# Fitting a nanobody to a charged and aromatic surface on Cas2

This site on the bacterial CRISPR-associated endoribonuclease Cas2 asks a binder to handle several kinds of chemistry at once. Lysine and arginine side chains project from a helix and a neighbouring strand, while nearby loops present a phenylalanine among polar and acidic groups. Burying such a surface means covering its hydrocarbon while compensating the charges and hydrogen-bonding groups that lose their water.

Target sequence: MNILVTYDVNTESPTGQRRLRHVATACKNYGQRVQFSVFECRVNEAQYEALRSQLVSIIDPKLIACGL

Starting nanobody (VHH): QVQLQESGGGLVQAGGSLRLSCAASGRNFSYYDMGWFRQAPGKEREFVAAISWDGDLTKYVDSVKGRFTISRDNSKNTVYLEMNSLKPEDTAVYYCGARGQGYSDDFSPKNFAYWGQGTQVTVSS

Structure prediction before any mutation:
């Protein structure tokens, strides 16, 4: 399934920058950047749950969205 | 947290080419989206091109698409603007800018926290 991972986090802080780099690394395991704050990922159900679990451990889930 | 310096500007005839460089110093160059902007006298600074921090995505203003190419070399802490088929309307001071991650495709100058001092590009007819 194809999902979009989007985030609305504008940060200059070193901690925030590192978190968004880790988000990008996790998303690039399954897809590619399609807008500056959006990734498109191709995943099965198990990969979706793994990716979602990774992302919520990196960044506040209120600031990120995953979906079709 | 990053300092930027542009180079490579000059005088060129219409139809000519220039390559601008923006050297960065300071920490974590690879954390920043980079952009090129330009400002002609009496006008506001306008977006020209941007490249994501990881180099994976580029965007251009429509008037330069197919003529200008932005690129980056994170090992050299440098971003480039290759300008081909130059026109008199490309005459401006060119600035490189840096912004943190998490921004959308809104390339307003207000979203860029760090700026170089600019390099003049003059295209004669």
């Amino acid at each position: 399934m194809n999902i979009l991972v989007t985030y609305d986090v504008n940060t200059e802080s070193p901690t925030g920058q590192r978190r968004l780099r880790h988000v990008a690394t996790a998303c690039k395991n399954y897809g590619q950047r399609v807008q500056f704050s959006v990734f498109e990922c191709r995943v099965n159900e198990a990969q979706y749950e793994a990716l979602r679990s990774q992302l919520v451990s990196i960044i506040d889930p209120k600031l990120i969205a995953c979906g079709l | 947290q990053v300092q930027l310096q542009e180079s490579g500007g000059g005088l060129v005839q219409a139809g000519g080419s220039l390559r601008l460089s923006c050297a960065a110093s300071g920490r974590n160059f690879s954390y920043y989206d980079m952009g090129w902007f330009r400002q002609a006298p009496g006008k506001e600074r306008e977006f020209v091109a941007a490249i994501s921090w990881d180099g994976d995505l580029t965007k251009y203003v429509d008037s330069v698409k197919g003529r200008f190419t932005i690129s980056r070399d994170n090992s050299k802490n440098t971003v480039y603007l290759e300008m081909n088929s130059l026109k008199p309307e490309d005459t401006a001071v060119y600035y490189c800018g840096a912004r943190g991650q998490g921004y959308s495709d809104d390339f307003s100058p207000k979203n860029f926290a760090y700026w170089g001092q600019g390099t003049q590009v003059t295209v004669s007819s």

All structures and binding effects described here come from computation, and none has been measured in the laboratory. Residues are numbered sequentially along each chain, without an antibody numbering scheme.

In the starting model, the nanobody's CDR1 lays Tyr31 against the target helix. CDR2 adds Trp53 on that helix and pairs Asp54 and Asp56 with basic target residues, while CDR3 reaches the loops around the target's Thr11 and Phe36. Each mutant is made from, and compared with, the best design so far, called the reference.

## Q101F

With Q101F in CDR3, the modelled interaction gets much weaker. The nanobody's Gln101 packs against the target's Gln17 and Leu20, hydrogen-bonds to the backbone of Gln17, and pairs its own backbone with that of Thr11. The mutant has no reliable pose to inspect, but a rigid ring without hydrogen-bonding groups is plausibly a poor substitute for a flexible amide here.

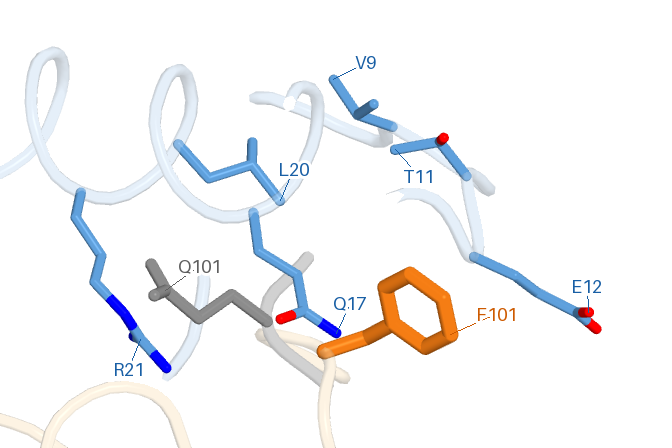
Q101F near Thr11, Gln17 and Leu20, with the old side chain in gray, the new one in orange and target residues in blue. In every panel, a dashed line is a polar contact in that particular model; the text counts only contacts that most of the models share.

## R99Q

The R99Q mutant is less likely to bind, by the model. Arg99 in CDR3 only grazes the target's Glu12 and Phe36, yet with glutamine the complex cannot be placed confidently. Such light contact does not explain the loss, though the arginine may support its own loop or offer a favorable charge near Glu12.

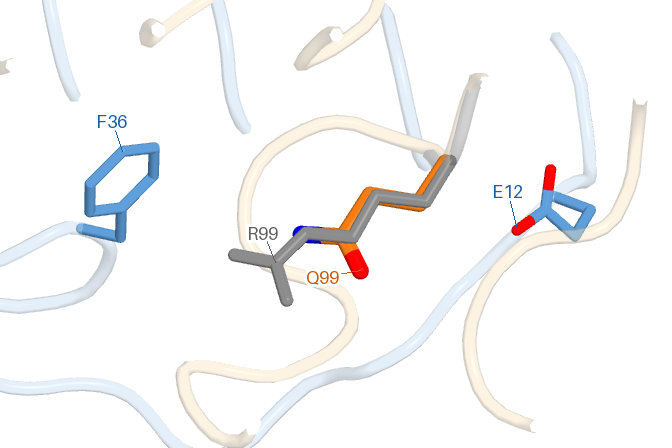
R99Q, laid onto the reference pose, near the target's Glu12 and Phe36.

## R99G

R99G weakens the modelled interaction greatly. Glycine removes the side chain that brushes the target's Glu12 and Phe36, and again no dependable pose emerges. Both replacements lose the positive charge, and glycine also frees the backbone, which may account for its larger penalty.

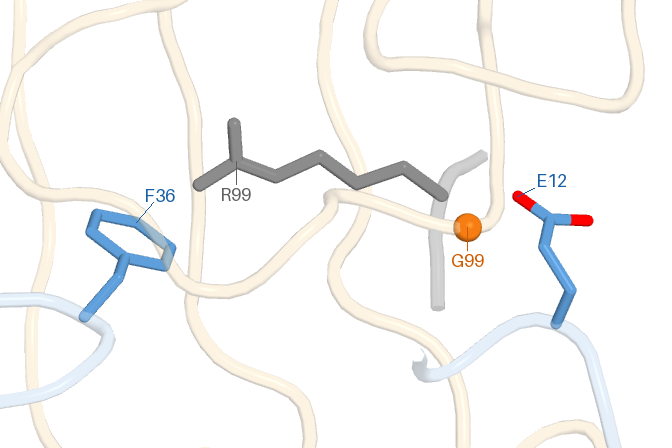
R99G beside the target's Glu12 and Phe36.

## D54Y

D54Y in CDR2 makes the modelled interaction stronger. Asp54 forms salt bridges with the target's Lys28 and Arg33, whereas Tyr54 packs against Ala24 and Lys28. An aromatic ring can lie along the hydrocarbon stem of a lysine, and that may be worth more than an exposed ion pair, especially with the nanobody's Asp56 still there to meet the charges.

The rest of the interface adjusts too. The nanobody's Asn28 gains a hydrogen bond to Gln17, Trp53 reaches Leu20, and Asp56 packs on Arg33. Meanwhile CDR3 gives up backbone hydrogen bonds to the target's Thr11 and Glu12, and its packing on Asn10, so the gain may not be purely local. This mutant becomes the reference.

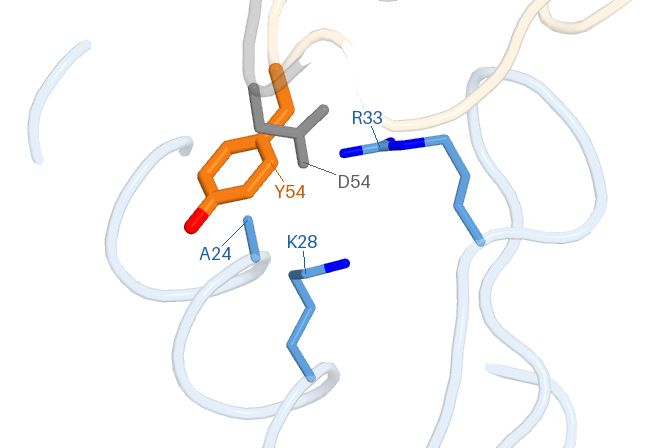
D54Y with the target's Ala24, Lys28 and Arg33.

## S104Q

The model rates S104Q, in CDR3, less likely to bind than the D54Y reference. Ser104 hydrogen-bonds to the target's Gln35 and Ser37 and packs against the latter. Gln104 instead makes a backbone hydrogen bond with Phe36 and rests on Val38.

Elsewhere the nanobody's Arg27 gains a salt bridge to Glu12, but Asn28 loses Gln17 and Leu57 loses Val34. The longer side chain may be hard to accommodate without shifting the binder.

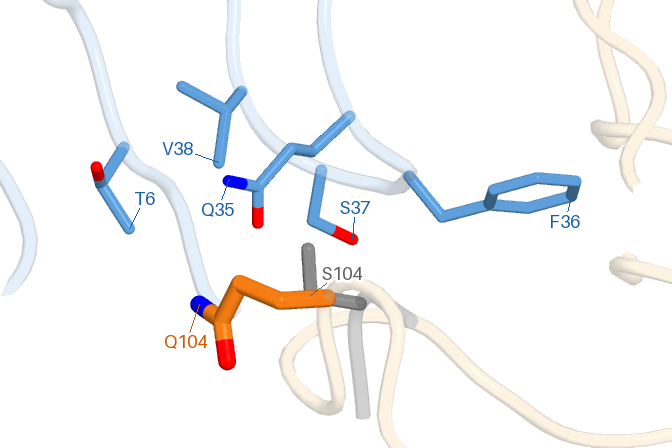
S104Q alongside the target's Gln35, Phe36, Ser37 and Val38.

## S52E

For S52E in CDR2, the modelled interaction is far weaker. The small Ser52 packs against the target's Arg33 and Phe36, and the glutamate mutant has no trustworthy pose. An acid near arginine looks attractive, but there is probably too little room, and a carboxylate pressed against a phenyl ring would be poorly solvated.

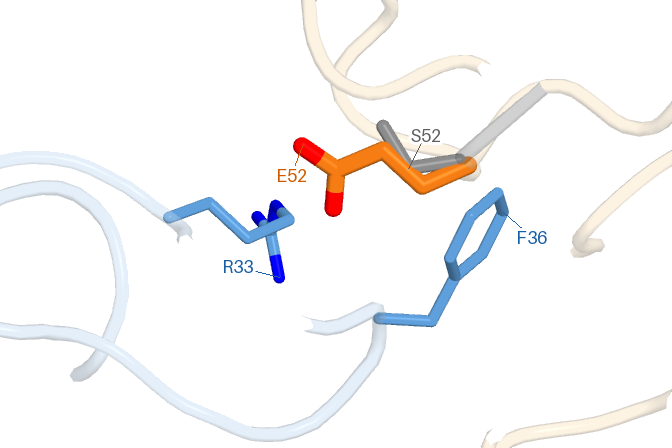
S52E, superimposed on the reference pose, with the target's Arg33 and Phe36.

## F107L

F107L leaves the nanobody much less likely to bind, by the model. Both phenylalanine and leucine at this CDR3 position pack on the target's Phe36, so the contact survives. However, the nanobody's Ser104 loses its hydrogen bonds to Gln35 and Ser37 and its packing on Ser37, while Gln101 picks up contact with Thr11. I infer that the ring both fits Phe36 better and helps hold CDR3 in shape.

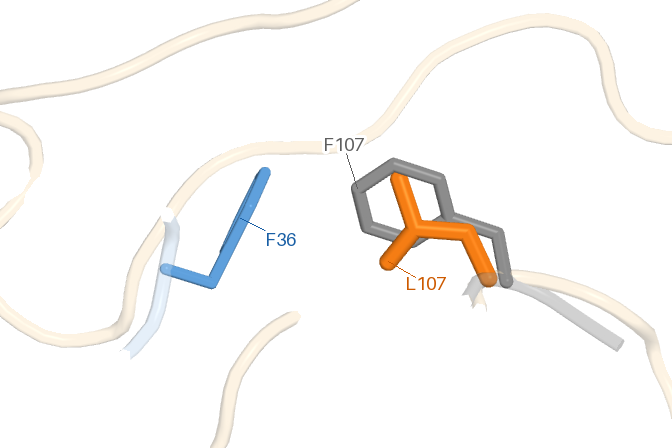
F107L against the target's Phe36.

## I51V

With I51V in CDR2, the modelled interaction is essentially unchanged. Isoleucine and valine each make only glancing contact with the target's Phe36. This position usually faces the nanobody core, where one β-branched hydrophobe can often replace another. The mutation is not carried forward.

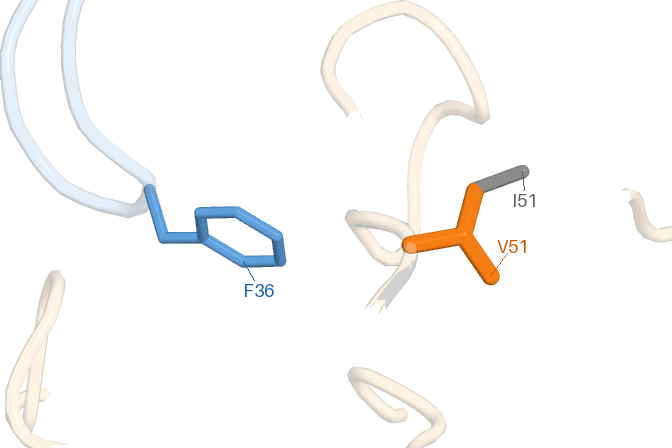
I51V near the target's Phe36.

## Y31R

Introducing Y31R into CDR1 makes the modelled interaction much weaker. In the reference, Tyr31 packs on the target's Thr11 and Gln17. Arg31 retains only Gln17, and the nanobody's Ser104 also stops packing on Ser37. Arginine gives up the broad aromatic face and brings positive charge toward a helix that already carries Arg21, and either could contribute.

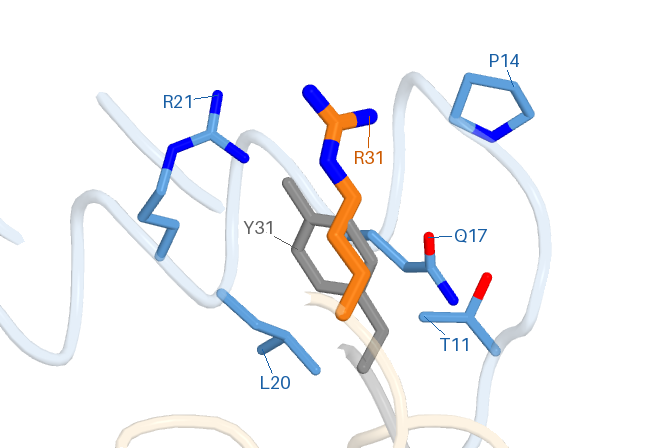
Y31R among the target's Thr11, Gln17, Leu20 and Arg21.

## T58M

The T58M mutant is about as likely to bind as the reference, by the model. Thr58 in CDR2 scarcely reaches the target's Phe36, and methionine makes no consistent target contact. The side chain probably points away from the interface, where extra hydrophobic surface earns nothing. The reference keeps threonine.

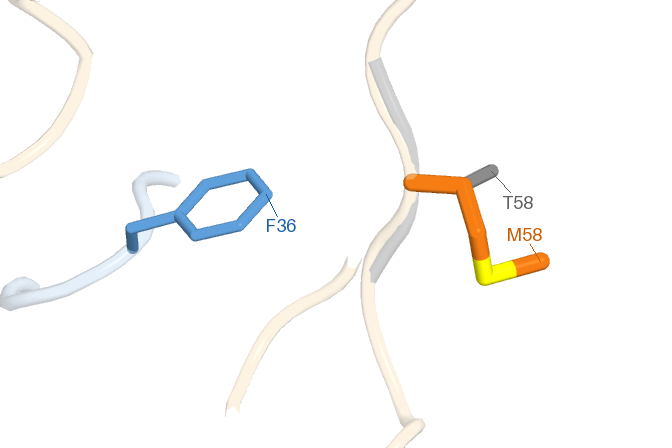
T58M in the vicinity of the target's Phe36.

## D56Y

D56Y in CDR2 sharply weakens the modelled interaction. In the reference, Asp56 forms salt bridges with the target's Lys28 and Arg33 and packs on Arg33, and with tyrosine the pose becomes uncertain. The swap that helps at position 54 thus does not transfer, probably because it now removes the remaining acid paired with these basic residues.

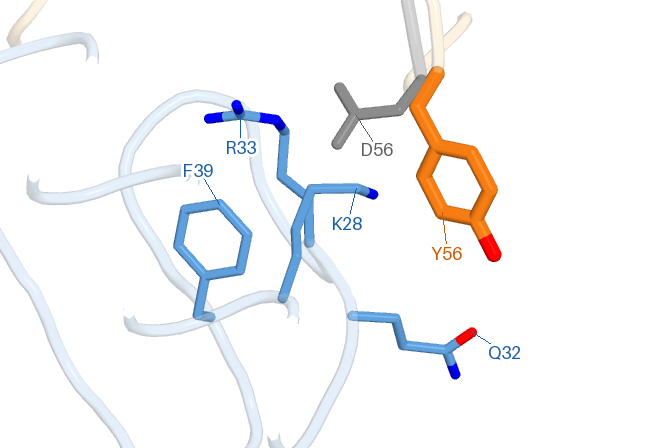
D56Y, overlaid on the reference pose, near the target's Lys28 and Arg33.

## S104T

With S104T in CDR3, the modelled interaction gets stronger. Thr104 only brushes the target's Gln35, Phe36 and Val38, giving up the serine's hydrogen bonds to Gln35 and Ser37. The nanobody's Gln101 now hydrogen-bonds to Ser37, while Leu57 loses contact with Val34.

The residue's own contacts do not explain the gain. Threonine stays compact, unlike glutamine, and its β-branch may favor a loop conformation that places Gln101 better. The new reference carries D54Y+S104T.

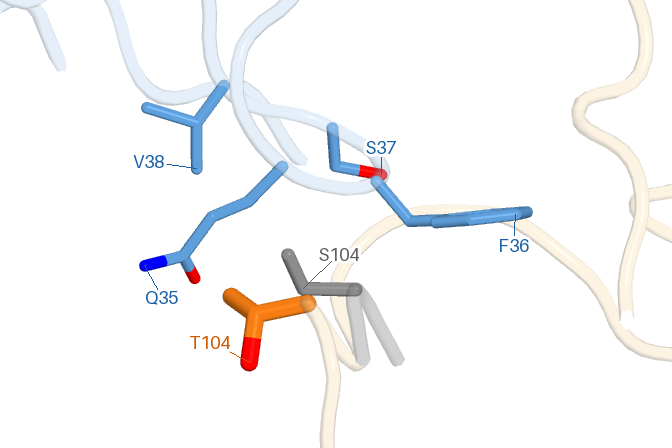
S104T next to the target's Gln35, Phe36, Ser37 and Val38.

## L57S

By the model, L57S in CDR2 is far less likely to bind than the double mutant. Leu57 spans the target's Arg33, Gln35 and Phe36, whereas serine reaches only Arg33. The nanobody's Gln101 also loses its packing on Tyr7. A small polar residue presumably leaves uncovered the surface that leucine buries beside Phe36.

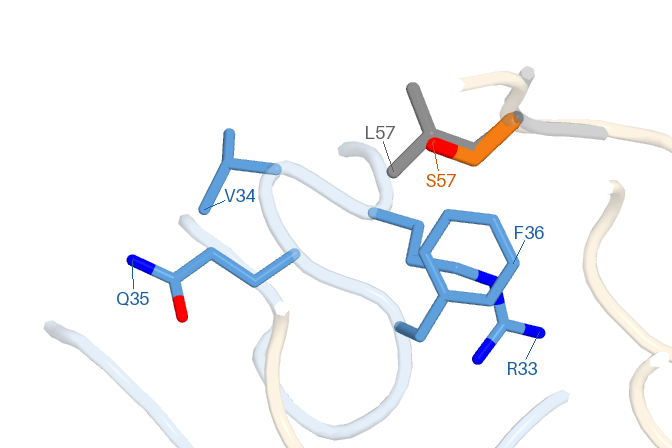
L57S facing the target's Arg33, Val34, Gln35 and Phe36.

## G102R

A large weakening of the modelled interaction follows G102R in CDR3. Glycine and arginine both make a backbone hydrogen bond to the target's Ser37, and in the mutant the nanobody's Tyr103 gains packing on that residue. But Tyr31 loses Thr11 and Leu20, and Gln101 loses Tyr7. Making room for a long side chain seems to disturb packing beyond the loop itself.

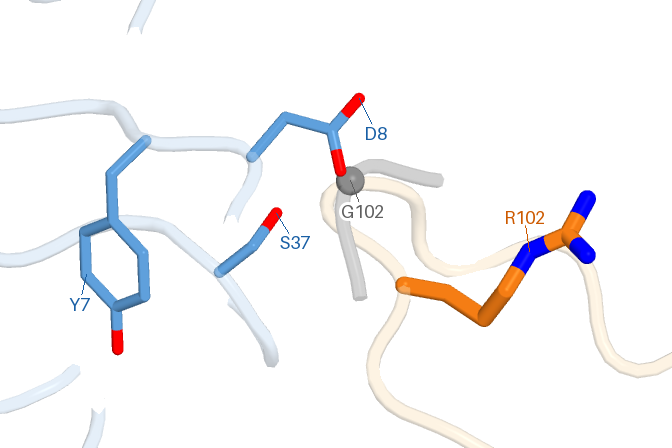
G102R near the target's Tyr7, Asp8 and Ser37.

## D56N

D56N makes binding much less likely, according to the model. Asparagine nearly matches aspartate in size and shape but cannot form its salt bridges with the target's Lys28 and Arg33, and the mutant settles into no convincing pose. This points to charge as the important property, since bulk cannot be blamed as it might be for tyrosine.

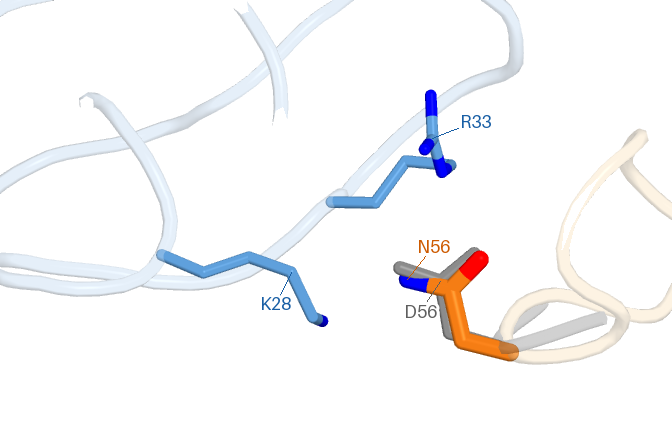
D56N, placed on the reference pose, with the target's Lys28 and Arg33.

## L57N

The modelled interaction is much weaker with L57N. Asparagine is closer to leucine in size than serine is, but it offers a polar amide where leucine packs on the target's Arg33, Gln35 and Phe36. No reliable pose results. Taken together, the serine and asparagine mutants suggest that this position needs hydrophobic bulk.

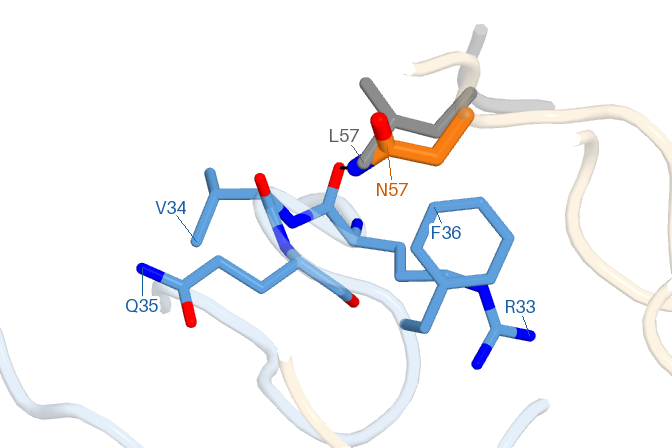
L57N by the target's Arg33, Val34, Gln35 and Phe36.

## D56T

D56T greatly weakens the modelled interaction. Threonine's hydroxyl cannot reproduce the ion pairs between Asp56 and the target's Lys28 and Arg33, and the placement of the complex is again uncertain. An aromatic ring, an amide and a small alcohol all fare badly here, and the simplest inference is that each lacks the negative charge.

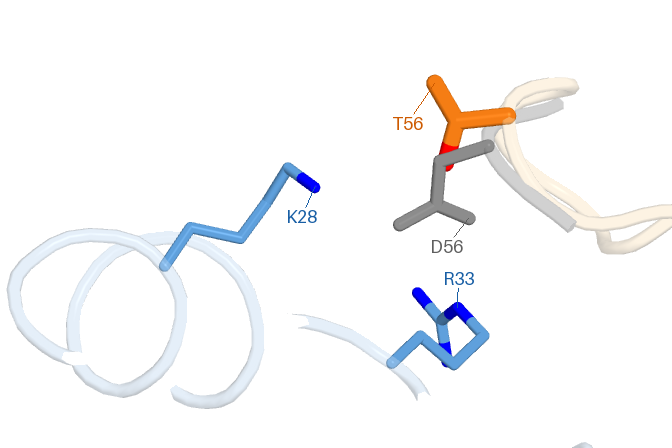
D56T, mapped onto the reference pose, beside the target's Lys28 and Arg33.

## The resulting design: D54Y+S104T

The best design overall is D54Y+S104T. It is predicted to be far more likely to bind than the starting nanobody, although its modelled interface carries only moderate confidence.

Final sequence: QVQLQESGGGLVQAGGSLRLSCAASGRNFSYYDMGWFRQAPGKEREFVAAISWYGDLTKYVDSVKGRFTISRDNSKNTVYLEMNSLKPEDTAVYYCGARGQGYTDDFSPKNFAYWGQGTQVTVSS

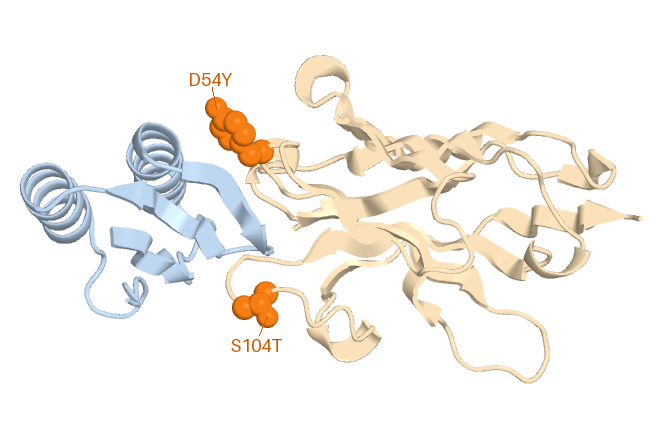
The whole final complex, with the target in pale blue, the nanobody in pale orange and the side chains changed from the start as orange spheres.

## What this target wants from a binder

The predictions favor close packing around the target's Phe36. The nanobody's Asp33, Ala50, Ser52, Leu57, Lys59 and Phe107 surround it, and the mutants argue for a small residue at 52, a hydrophobic one at 57 and an aromatic one at 107.

At the target's Lys28 and Arg33, the model prefers an acid at binder position 56, with tyrosine at 54 packing on the lysine. Further along the helix, the nanobody's Tyr31 and Trp53 cover Leu20 and Arg21, and Asn28 hydrogen-bonds to Gln17. Of these, only Tyr31 is tested by mutation, and it is favored over arginine.

In CDR3, the predictions favor Gln101 packing on the target's Tyr7 and Leu20 and hydrogen-bonding to Ser37, glycine at 102 and a compact threonine at 104. Arg99 is also worth keeping despite its slight contact, whereas positions 51 and 58 tolerate the changes tried without benefit.

The changes to avoid, by the model, are neutralizing Asp56, making position 57 polar, trading away the rings at 31 and 107, putting phenylalanine at 101, and forcing long side chains into 52, 102 or 104.